Reshaping a minibinder against a blue-light sensor

Our target comes from Roseobacteraceae and belongs to the family of sensors of blue light using FAD. Its sequence, which may be a single domain, is: MGLYRLIYASTATDIDRDLLTNIIETSNRLNSKNYITGMMIFDNGYFLQLLEGERAFLTKRFLEISKDTHHNDIEILTCGPIHARLFTGWGARYLGSQGASSKILKRYQGGPEFNPYKFTSSNVEYLCLDMSTFAVSSNDVANKLSIAQ

Our starting point is a 70-residue minibinder: RRRRYEIEVETPDGKRVLARIDPDGGDMDLQVSLPRSSDDDDDDDEDLRRALRLALRIAFRLLDDDDDDD

The two are predicted to dock like this:
């Protein structure tokens, strides 16, 4: 069994921030348990999720995702073998319209708004690379908060 | 004077949840990192779950404060 990447788009159903927090927590737990790495991106009522892992685990996880009532209109943008992971773990990204992430997305969008259904399999692959190396707040860390539990 | 935030929540066994927030842009990025040599076998880590939820609660509150009162 080989290492694969699966990228899909979907449309969120009535998600507030408390529900999004629950989705992120559950996704981190279930993806990490199956050695699935990647990133979930939420913007403008859409999900774009990038998953890397063993094909059998990705298939099982995607079937679970497809039954989740928190989104609909699920479309696979690409799925195929990869030589190496781009992500060291699973993470989440919430995007604002004026942030640095928005500038990255605009390199790949065909129109003025984020619409992940319009990404081609080719350009979404380059988007994945950019997102794997980008940090939201890399140039100002004066406002750090460290909490030990 | 644009401010950005970095929140790190560490579990007792050294796992870290890192959230980075840009309130002016409305962006948040969340990542989890593990200690280099972990002997923990528990895949259902309640400490990590609590750390993740705390980091997100603070991050979303920071994002909301930018929209307060105007």
């Amino acid at each position: 069994m080989g290492l694969y990447r699966l990228i899909y788009a979907s449309t969120a159903t009535d998600i507030d921030r408390d529900l999004l927090t629950n989705i992120i927590e559950t996704s981190n737990r279930l993806n990490s348990k199956n050695y699935i790495t990647g990133m979930m991106i939420f913007d403008n009522g859409y999900f774009l999720q990038l998953l890397e892992g063993e094909r059998a685990f990705l298939t099982k996880r995607f079937l679970e995702i497809s039954k989740d009532t928190h989104h609909n209109d699920i479309e696979i943008l690409t799925c195929g073998p990869i030589h190496a992971r781009l992500f060291t773990g699973w993470g989440a990204r919430y995007l604002g319209s004026q942030g640095a992430s928005s500038k990255i997305l605009k390199r790949y969008q065909g129109g003025p708004e984020f619409n992940p259904y319009k990404f081609t399999s080719s350009n979404v692959e380059y988007l994945c690379l950019d997102m794997s190396t980008f940090a939201v707040s890399s140039n100002d860390v004066a406002n750090k908060l460290s909490i030990a539990q | 004077r644009r401010r950005r935030y970095e929140i790190e929540v560490e579990t007792p066994d050294g796992k870290r949840v890192l959230a980075r927030i840009d309130p002016d842009g409305g962006d948040m990025d969340l990542q989890v990192s593990l200690p280099r040599s972990s002997d923990d076998d528990d895949d259902d880590d309640e400490d990590l779950r609590r750390a993740l939820r705390l980091a997100l609660r603070i991050a979303f509150r920071l994002l909301d404060d930018d929209d307060d009162d105007d």

The site on the target includes a helical face from Arg17 to Lys33, a strand around Ala92 to Tyr94, and a stretch from Met131 to Gln149 containing a loop and another strand. Every structure and every verdict on binding here is computed, not measured. We compare each design with the best so far, called the reference, and carry swaps forward only when their design replaces it.

We begin with p.Val9Ile, p.Val32Leu and p.Asp64Arg, and the predicted effect is negative. The two strand positions keep their partners, but the binder's helix loses its salt bridge from Asp64 to target Arg17. Replacing an acid with a base near that arginine is the likeliest cost.

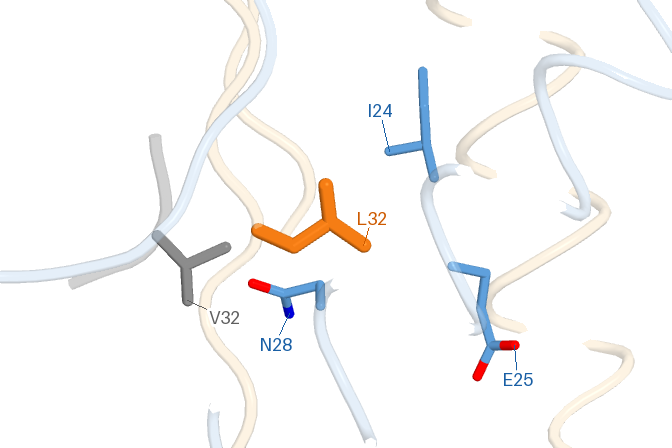
The swap p.Val32Leu, with the old side chain gray, the new one orange, and target Ile24, Glu25 and Asn28 blue. Dashes in these pictures mark polar contacts in a single prediction; some don't hold up in repeat predictions, and the text doesn't count them.

With p.Asp27Tyr, p.Gln31Tyr and p.Arg53Glu, the design is far less likely to bind, by the model, and has no reliable placement. In the reference, binder Asp27 on the third strand hydrogen-bonds to target Gly96, Ala100 and Ser101, and binder Arg53 to target Asn22. A bulky tyrosine may fit that polar loop poorly.

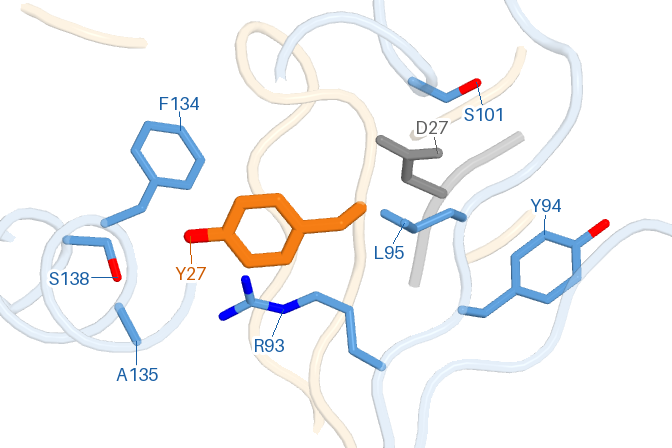
The swap p.Asp27Tyr near target Arg93, Tyr94 and Ser101.

The combination of p.Gly26Ser, p.Met28Val and p.Leu48Ala underperforms in silico. Binder Gly26 and Met28 normally pair through their backbones with target Gly96 and Tyr94, while binder Leu48 only grazes the target. The pairing may be disturbed, but the new pose is too uncertain to tell.

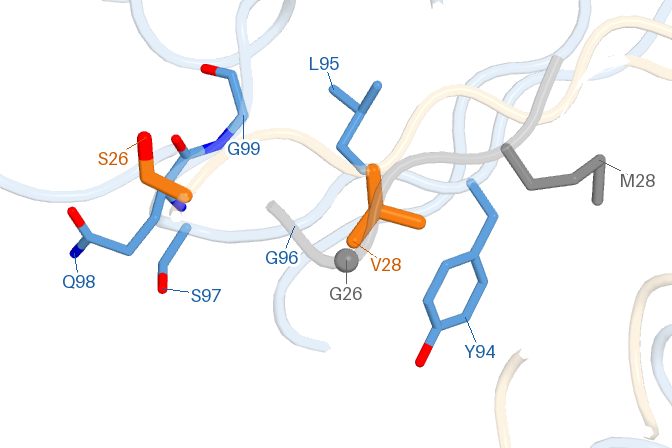
The swaps p.Met28Val and p.Gly26Ser, laid onto the reference pose, beside target Tyr94 to Gly99.

For p.Ile58Trp and p.Asp64Leu, both on the binder's helix, the predicted effect is negative. Tryptophan gains packing against target Leu145. Leucine still touches target Arg17 but cannot form a salt bridge, and binder Phe60 loses its backbone hydrogen bond to that arginine. This again suggests that the charge at 64 matters.

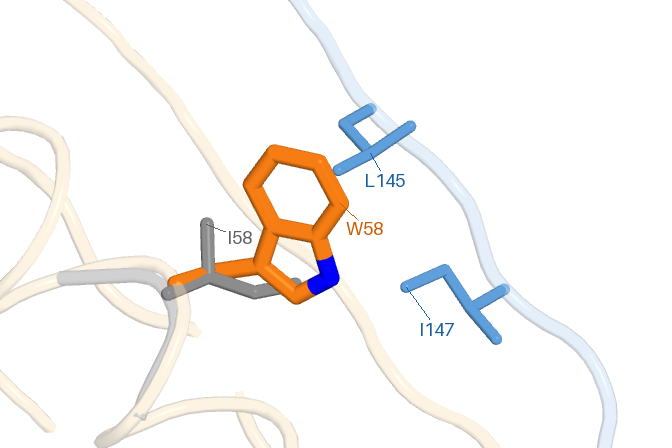
The swap p.Ile58Trp beside target Leu145 and Ile147.

Next come p.Tyr5Leu, p.Ile7Trp and p.Phe60Gln, which underperform heavily in silico. No dependable complex emerges. In the reference, binder Phe60 lies against target Arg17, Leu20 and Tyr94, and binder Tyr5 against target Asn143. Losing either ring could hurt, as could the extra bulk at position 7.

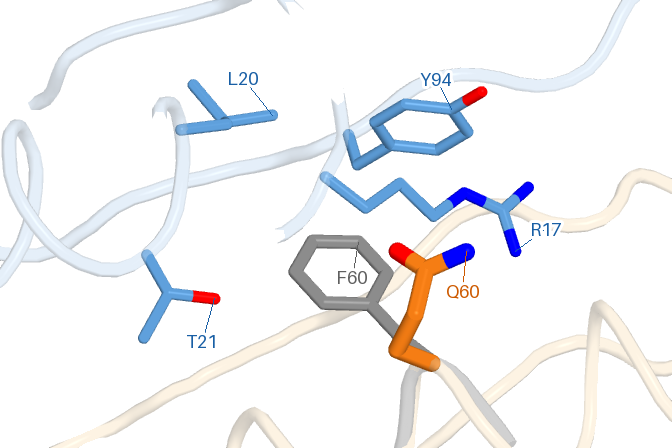
The swap p.Phe60Gln, laid onto the reference pose, with target Arg17, Leu20 and Tyr94.

Combining p.Leu30Phe, p.Val32Phe and p.Phe60Arg has a strongly negative predicted effect, and leaves the binder's position unresolved. Before the swaps, binder Leu30 pairs with target Ala92, and binder Val32 touches target Asn28. Arginine at 60 might repel target Arg17, though we cannot separate that from the strand changes.

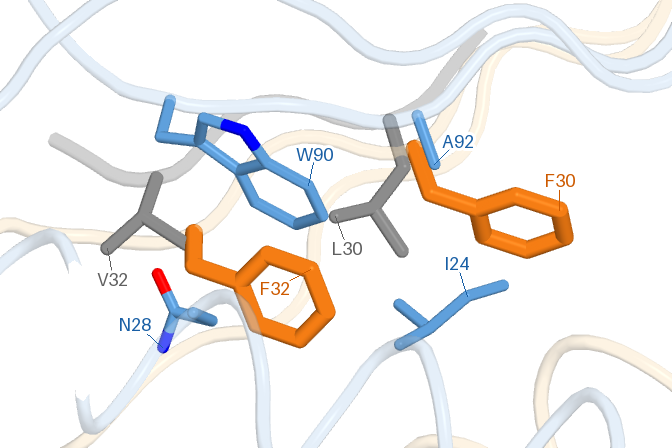
The swaps p.Val32Phe and p.Leu30Phe near target Ile24, Asn28, Trp90 and Ala92.

A design with p.Val9Ala, p.Arg50Ala and p.Leu56Ile is less likely to bind, by the model. Its pose is uncertain, so we have only the old contacts: binder Val9 rests on target Ile147 and Gln149, and binder Leu56 on target Thr21 and Ile24. Shrinking one and reshaping the other may loosen both patches.

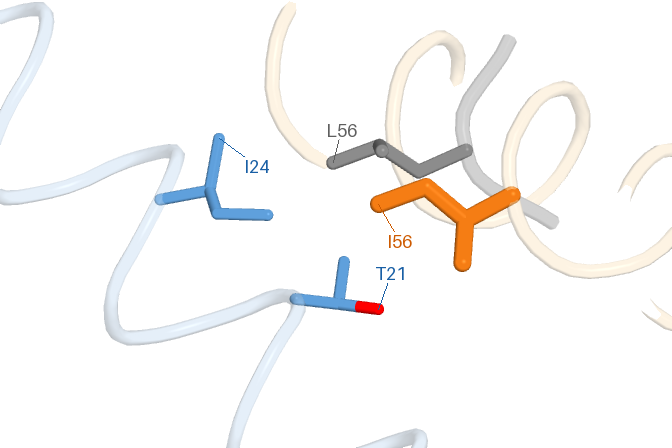
The swap p.Leu56Ile beside target Thr21 and Ile24.

Now take p.Arg20Met, p.Leu30Val and p.Leu52Asn, which together underperform in silico. Binder residue 20 moves from target Ala135 to Val136, and residue 30 keeps its backbone pairing. The new asparagine hydrogen-bonds to target Asn28, but that may not repay the loss of a hydrophobic side chain between the helices.

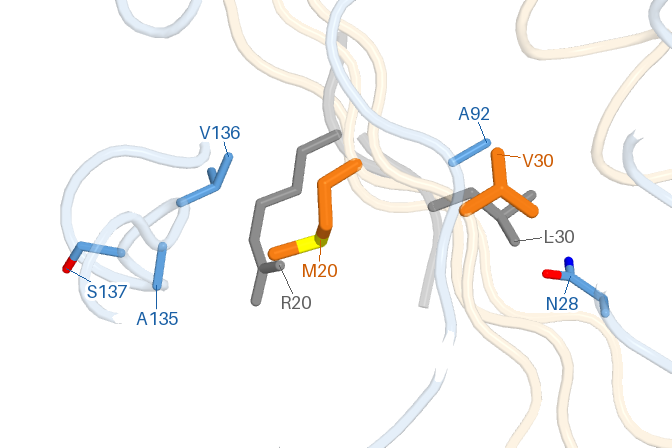
The swaps p.Arg20Met and p.Leu30Val with target Ala92, Ala135 and Val136.

On the binder's first strand, p.Arg4His and p.Glu6Asp have a roughly neutral predicted effect. Histidine loses the arginine's contacts with target Ser137 and Asn143, and residue 6 gives up its backbone pairing. The pose shifts, however, and binder Glu8 now pairs with target Asn143, which may compensate. The reference stays.

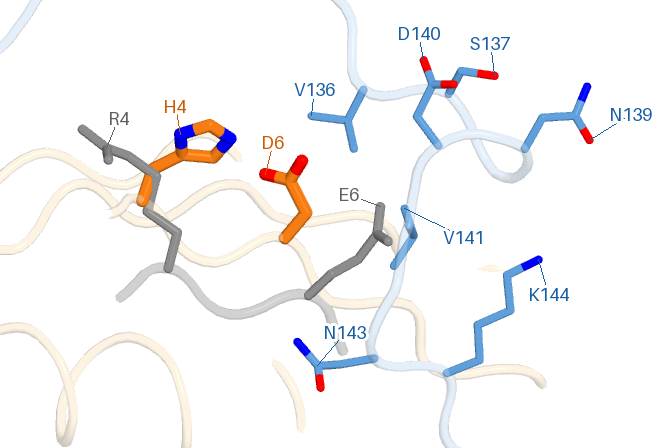
The swaps p.Glu6Asp and p.Arg4His near target Ser137, Val141, Asn143 and Lys144.

The pair p.Leu34Ala and p.Leu52Ile outperforms the reference in silico, so both swaps are carried forward. Binder loop position 34 has no lasting target contact either way. On the helix, isoleucine keeps the contact with target Asn28 and adds Glu25, while binder Arg4 gains target Asp140 and Ala142. Isoleucine's branching may suit this helical face, though the loop swap could also contribute.

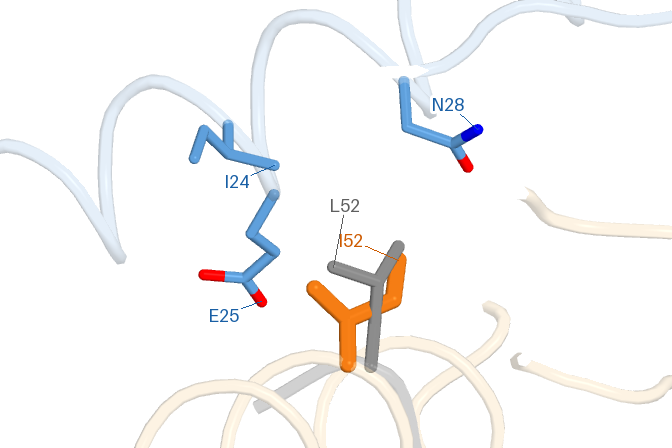
The swap p.Leu52Ile facing target Ile24, Glu25 and Asn28.

Adding p.Glu6Arg and p.Phe60Arg makes the design much less likely to bind, by the model, with no trustworthy pose. In our new reference, binder Glu6 forms a salt bridge with target Lys144, and binder Phe60 leans on target Arg17 and Tyr94. Each swap would put a positive charge near another, so repulsion is plausible.

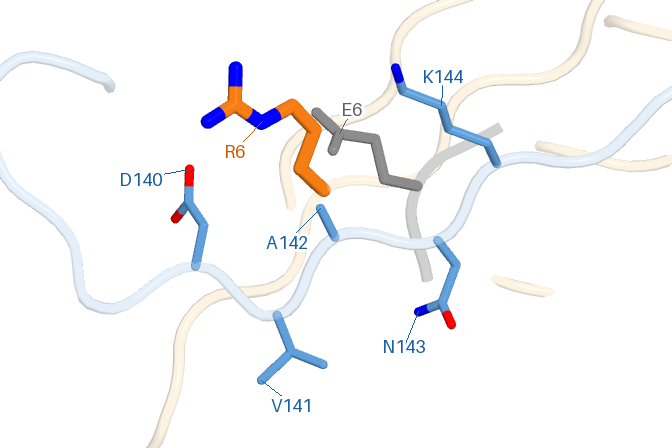
The swap p.Glu6Arg alongside target Asp140 to Lys144.

With p.Met28Phe, p.Ile52Leu and p.Phe60Arg, the predicted effect is strongly negative. The binder cannot be placed with confidence. This design undoes the isoleucine swap and alters binder Met28 and Phe60, which both sit against target Tyr94, so the packing around that ring may suffer.

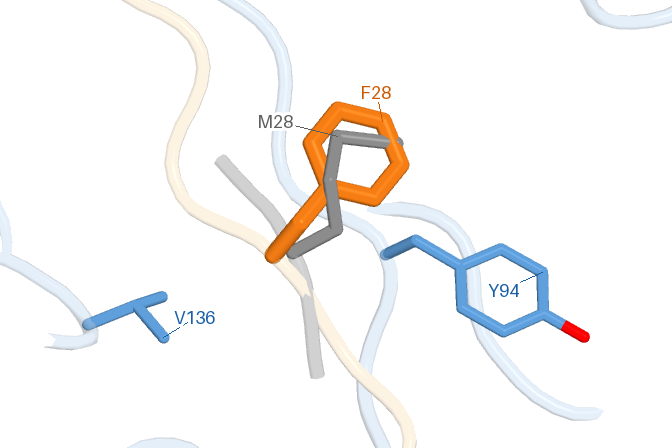
The swap p.Met28Phe, laid onto the reference pose, with target Tyr94 and Val136.

The design carrying p.Arg2Lys, p.Arg20Ala and p.Asp22Leu underperforms in silico. On the binder's second strand, alanine loses the arginine's packing against target Ala135, and leucine, like the aspartate before it, only brushes target Val136. Position 2 stays unengaged. The salt bridge from binder Glu6 to target Lys144 also disappears, so several losses may add up.

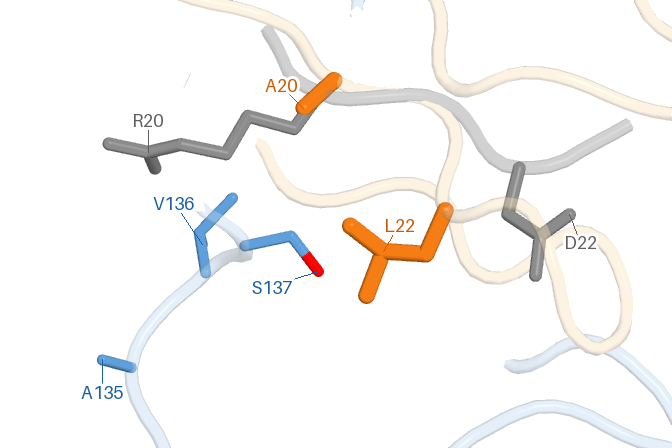
The swaps p.Arg20Ala and p.Asp22Leu near target Ala135, Val136 and Ser137.

Introducing p.Arg2Phe and p.Ile21Met leaves the design less likely to bind, by the model. Neither new strand residue holds a target contact, so any explanation is indirect. Binder Arg4 slips off target Ser137 and Ala142, perhaps because the sheet adjusts.

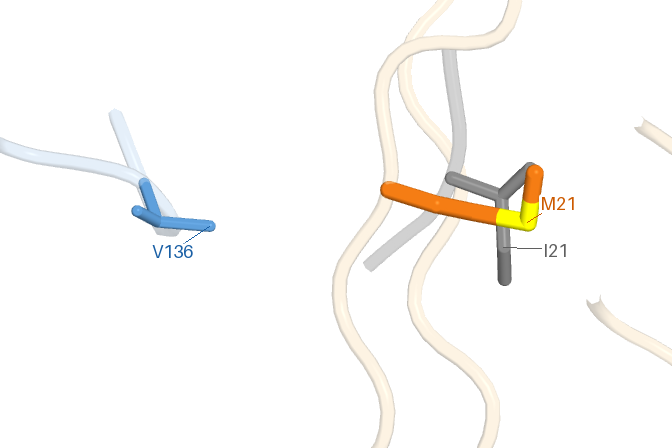
The swap p.Ile21Met with target Val136.

For p.Tyr5Trp and p.Phe60Arg, the predicted effect is negative. Tryptophan touches target Asn143 as tyrosine does. Binder Arg60, however, loses the packing against target Arg17 and Tyr94 and brings its positive charge close to Arg17. Every design so far that replaces Phe60 has lost ground, which suggests the ring matters, although it never changes alone.

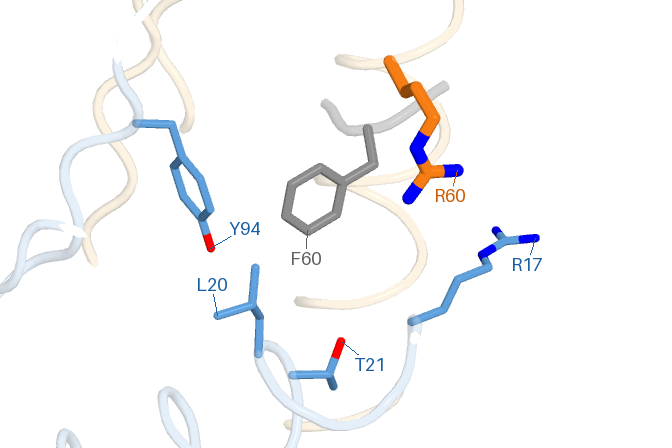
The swap p.Phe60Arg among target Arg17, Leu20, Thr21 and Tyr94.

Together, p.Arg1Ile, p.Pro12Gly and p.Arg49Phe underperform by a wide margin in silico. Position 1 stays clear of the target, and glycine loses most of proline's contact with target Gln149. On the binder's helix, phenylalanine lies against target Glu25 and Arg29 and removes a close pair of positive charges. These contacts do not explain so large a drop.

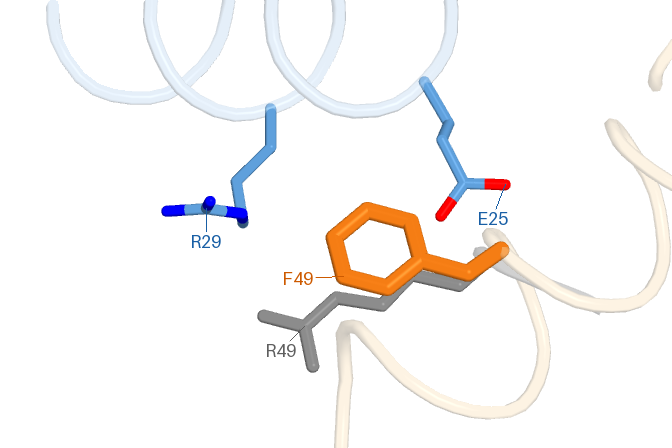
The swap p.Arg49Phe facing target Glu25 and Arg29.

With p.Arg49Tyr and p.Leu56Thr, the design is far less likely to bind, by the model. Tyrosine also meets target Glu25 and Arg29, while the smaller, polar threonine keeps target Thr21 but loses Ile24. That lost hydrophobic contact may matter. So may the charge of binder Arg49 near target Glu25, which neither aromatic replacement supplies.

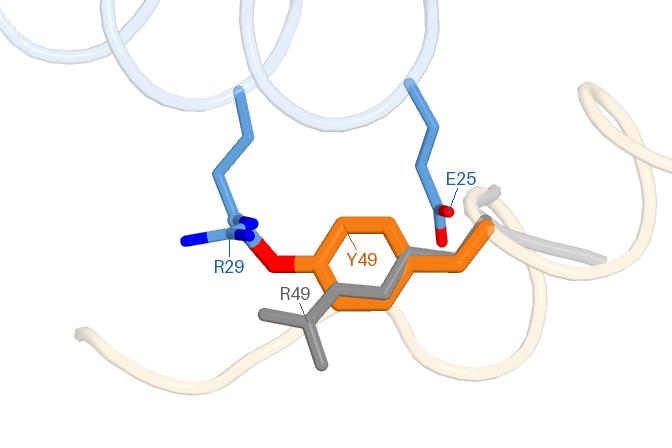
The swap p.Arg49Tyr beside target Glu25 and Arg29.

Now we take p.Arg4Val and p.Leu30Phe, and the predicted effect is positive; both enter the reference. Valine gives up a salt bridge to target Asp140, but nestles against target Val136, Asp140 and Val141, with backbone bonds to Ala142 and Asn143. Phenylalanine keeps the backbone bond to target Ala92 and adds packing against Ala92 and Ile24. Either hydrophobic gain could help. The earlier loss involving p.Leu30Phe therefore probably reflects the residues accompanying it.

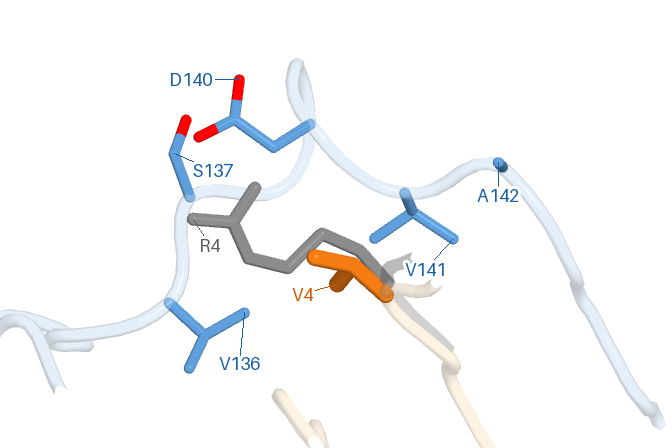
The swap p.Arg4Val near target Val136, Asp140, Val141 and Ala142.

A design with p.Gly25Ala, p.Met28Ile and p.Asp29Leu is more likely to bind, by the model, and becomes the reference. Alanine gives up the binder loop's backbone bonds to target Gln98 and Gly99, while isoleucine preserves pairing and packing with target Tyr94. Leucine loses the salt bridge to target Arg93 but still touches it, and reaches target Ser132, Thr133 and Phe134. That broader packing may outweigh the lost polar bonds, though no swap is tested alone.

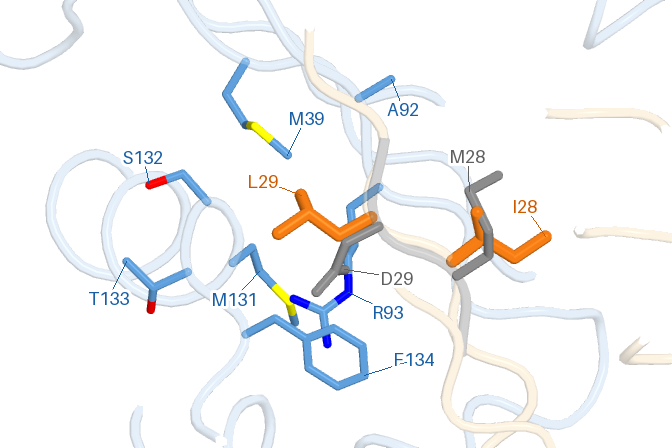
The swaps p.Asp29Leu and p.Met28Ile with target Arg93, Ser132, Thr133 and Phe134.

This is our best design overall, and it far outperforms the start in silico. It carries p.Arg4Val, p.Gly25Ala, p.Met28Ile, p.Asp29Leu, p.Leu30Phe, p.Leu34Ala and p.Leu52Ile, and its interface is predicted with confidence. Its sequence is: RRRVYEIEVETPDGKRVLARIDPDAGDILFQVSAPRSSDDDDDDDEDLRRAIRLALRIAFRLLDDDDDDD

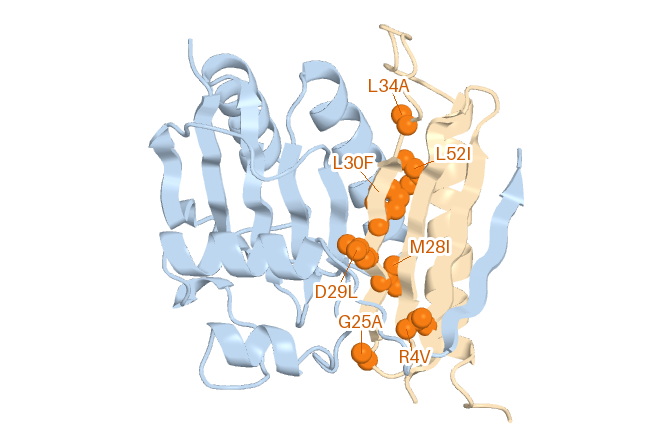
The whole final complex, with the target pale blue, the binder pale orange, and side chains that differ from the start as orange spheres.

So what does this target want? The predictions favor backbone pairing along two strands: binder positions 2 to 10 with target Val141 to Gln149, and binder positions 26 to 30 with target Gly96 to Ala92. They favor hydrophobic side chains on that frame, with binder Val4 and Leu29 against target Phe134, binder Ile28 against target Tyr94, and binder Phe30 against target Ile24 and Ala92.

On the binder's helix, the predictions favor aliphatic Ile52 and Leu56 against the target's helical face, and aromatic Phe60 against target Arg17 and Tyr94. Around this packing they favor keeping polar partners: binder Asp64 for target Arg17, binder Arg49 and Arg53 for target Glu25, and binder Asp27 for target Arg93 and Ser101.

They disfavor arginine at binder positions 6, 60 and 64, which face basic target residues, as well as aromatic rings at 49 and polar replacements at 52 or 56. Since the swaps always come in groups, each of these preferences remains an inference.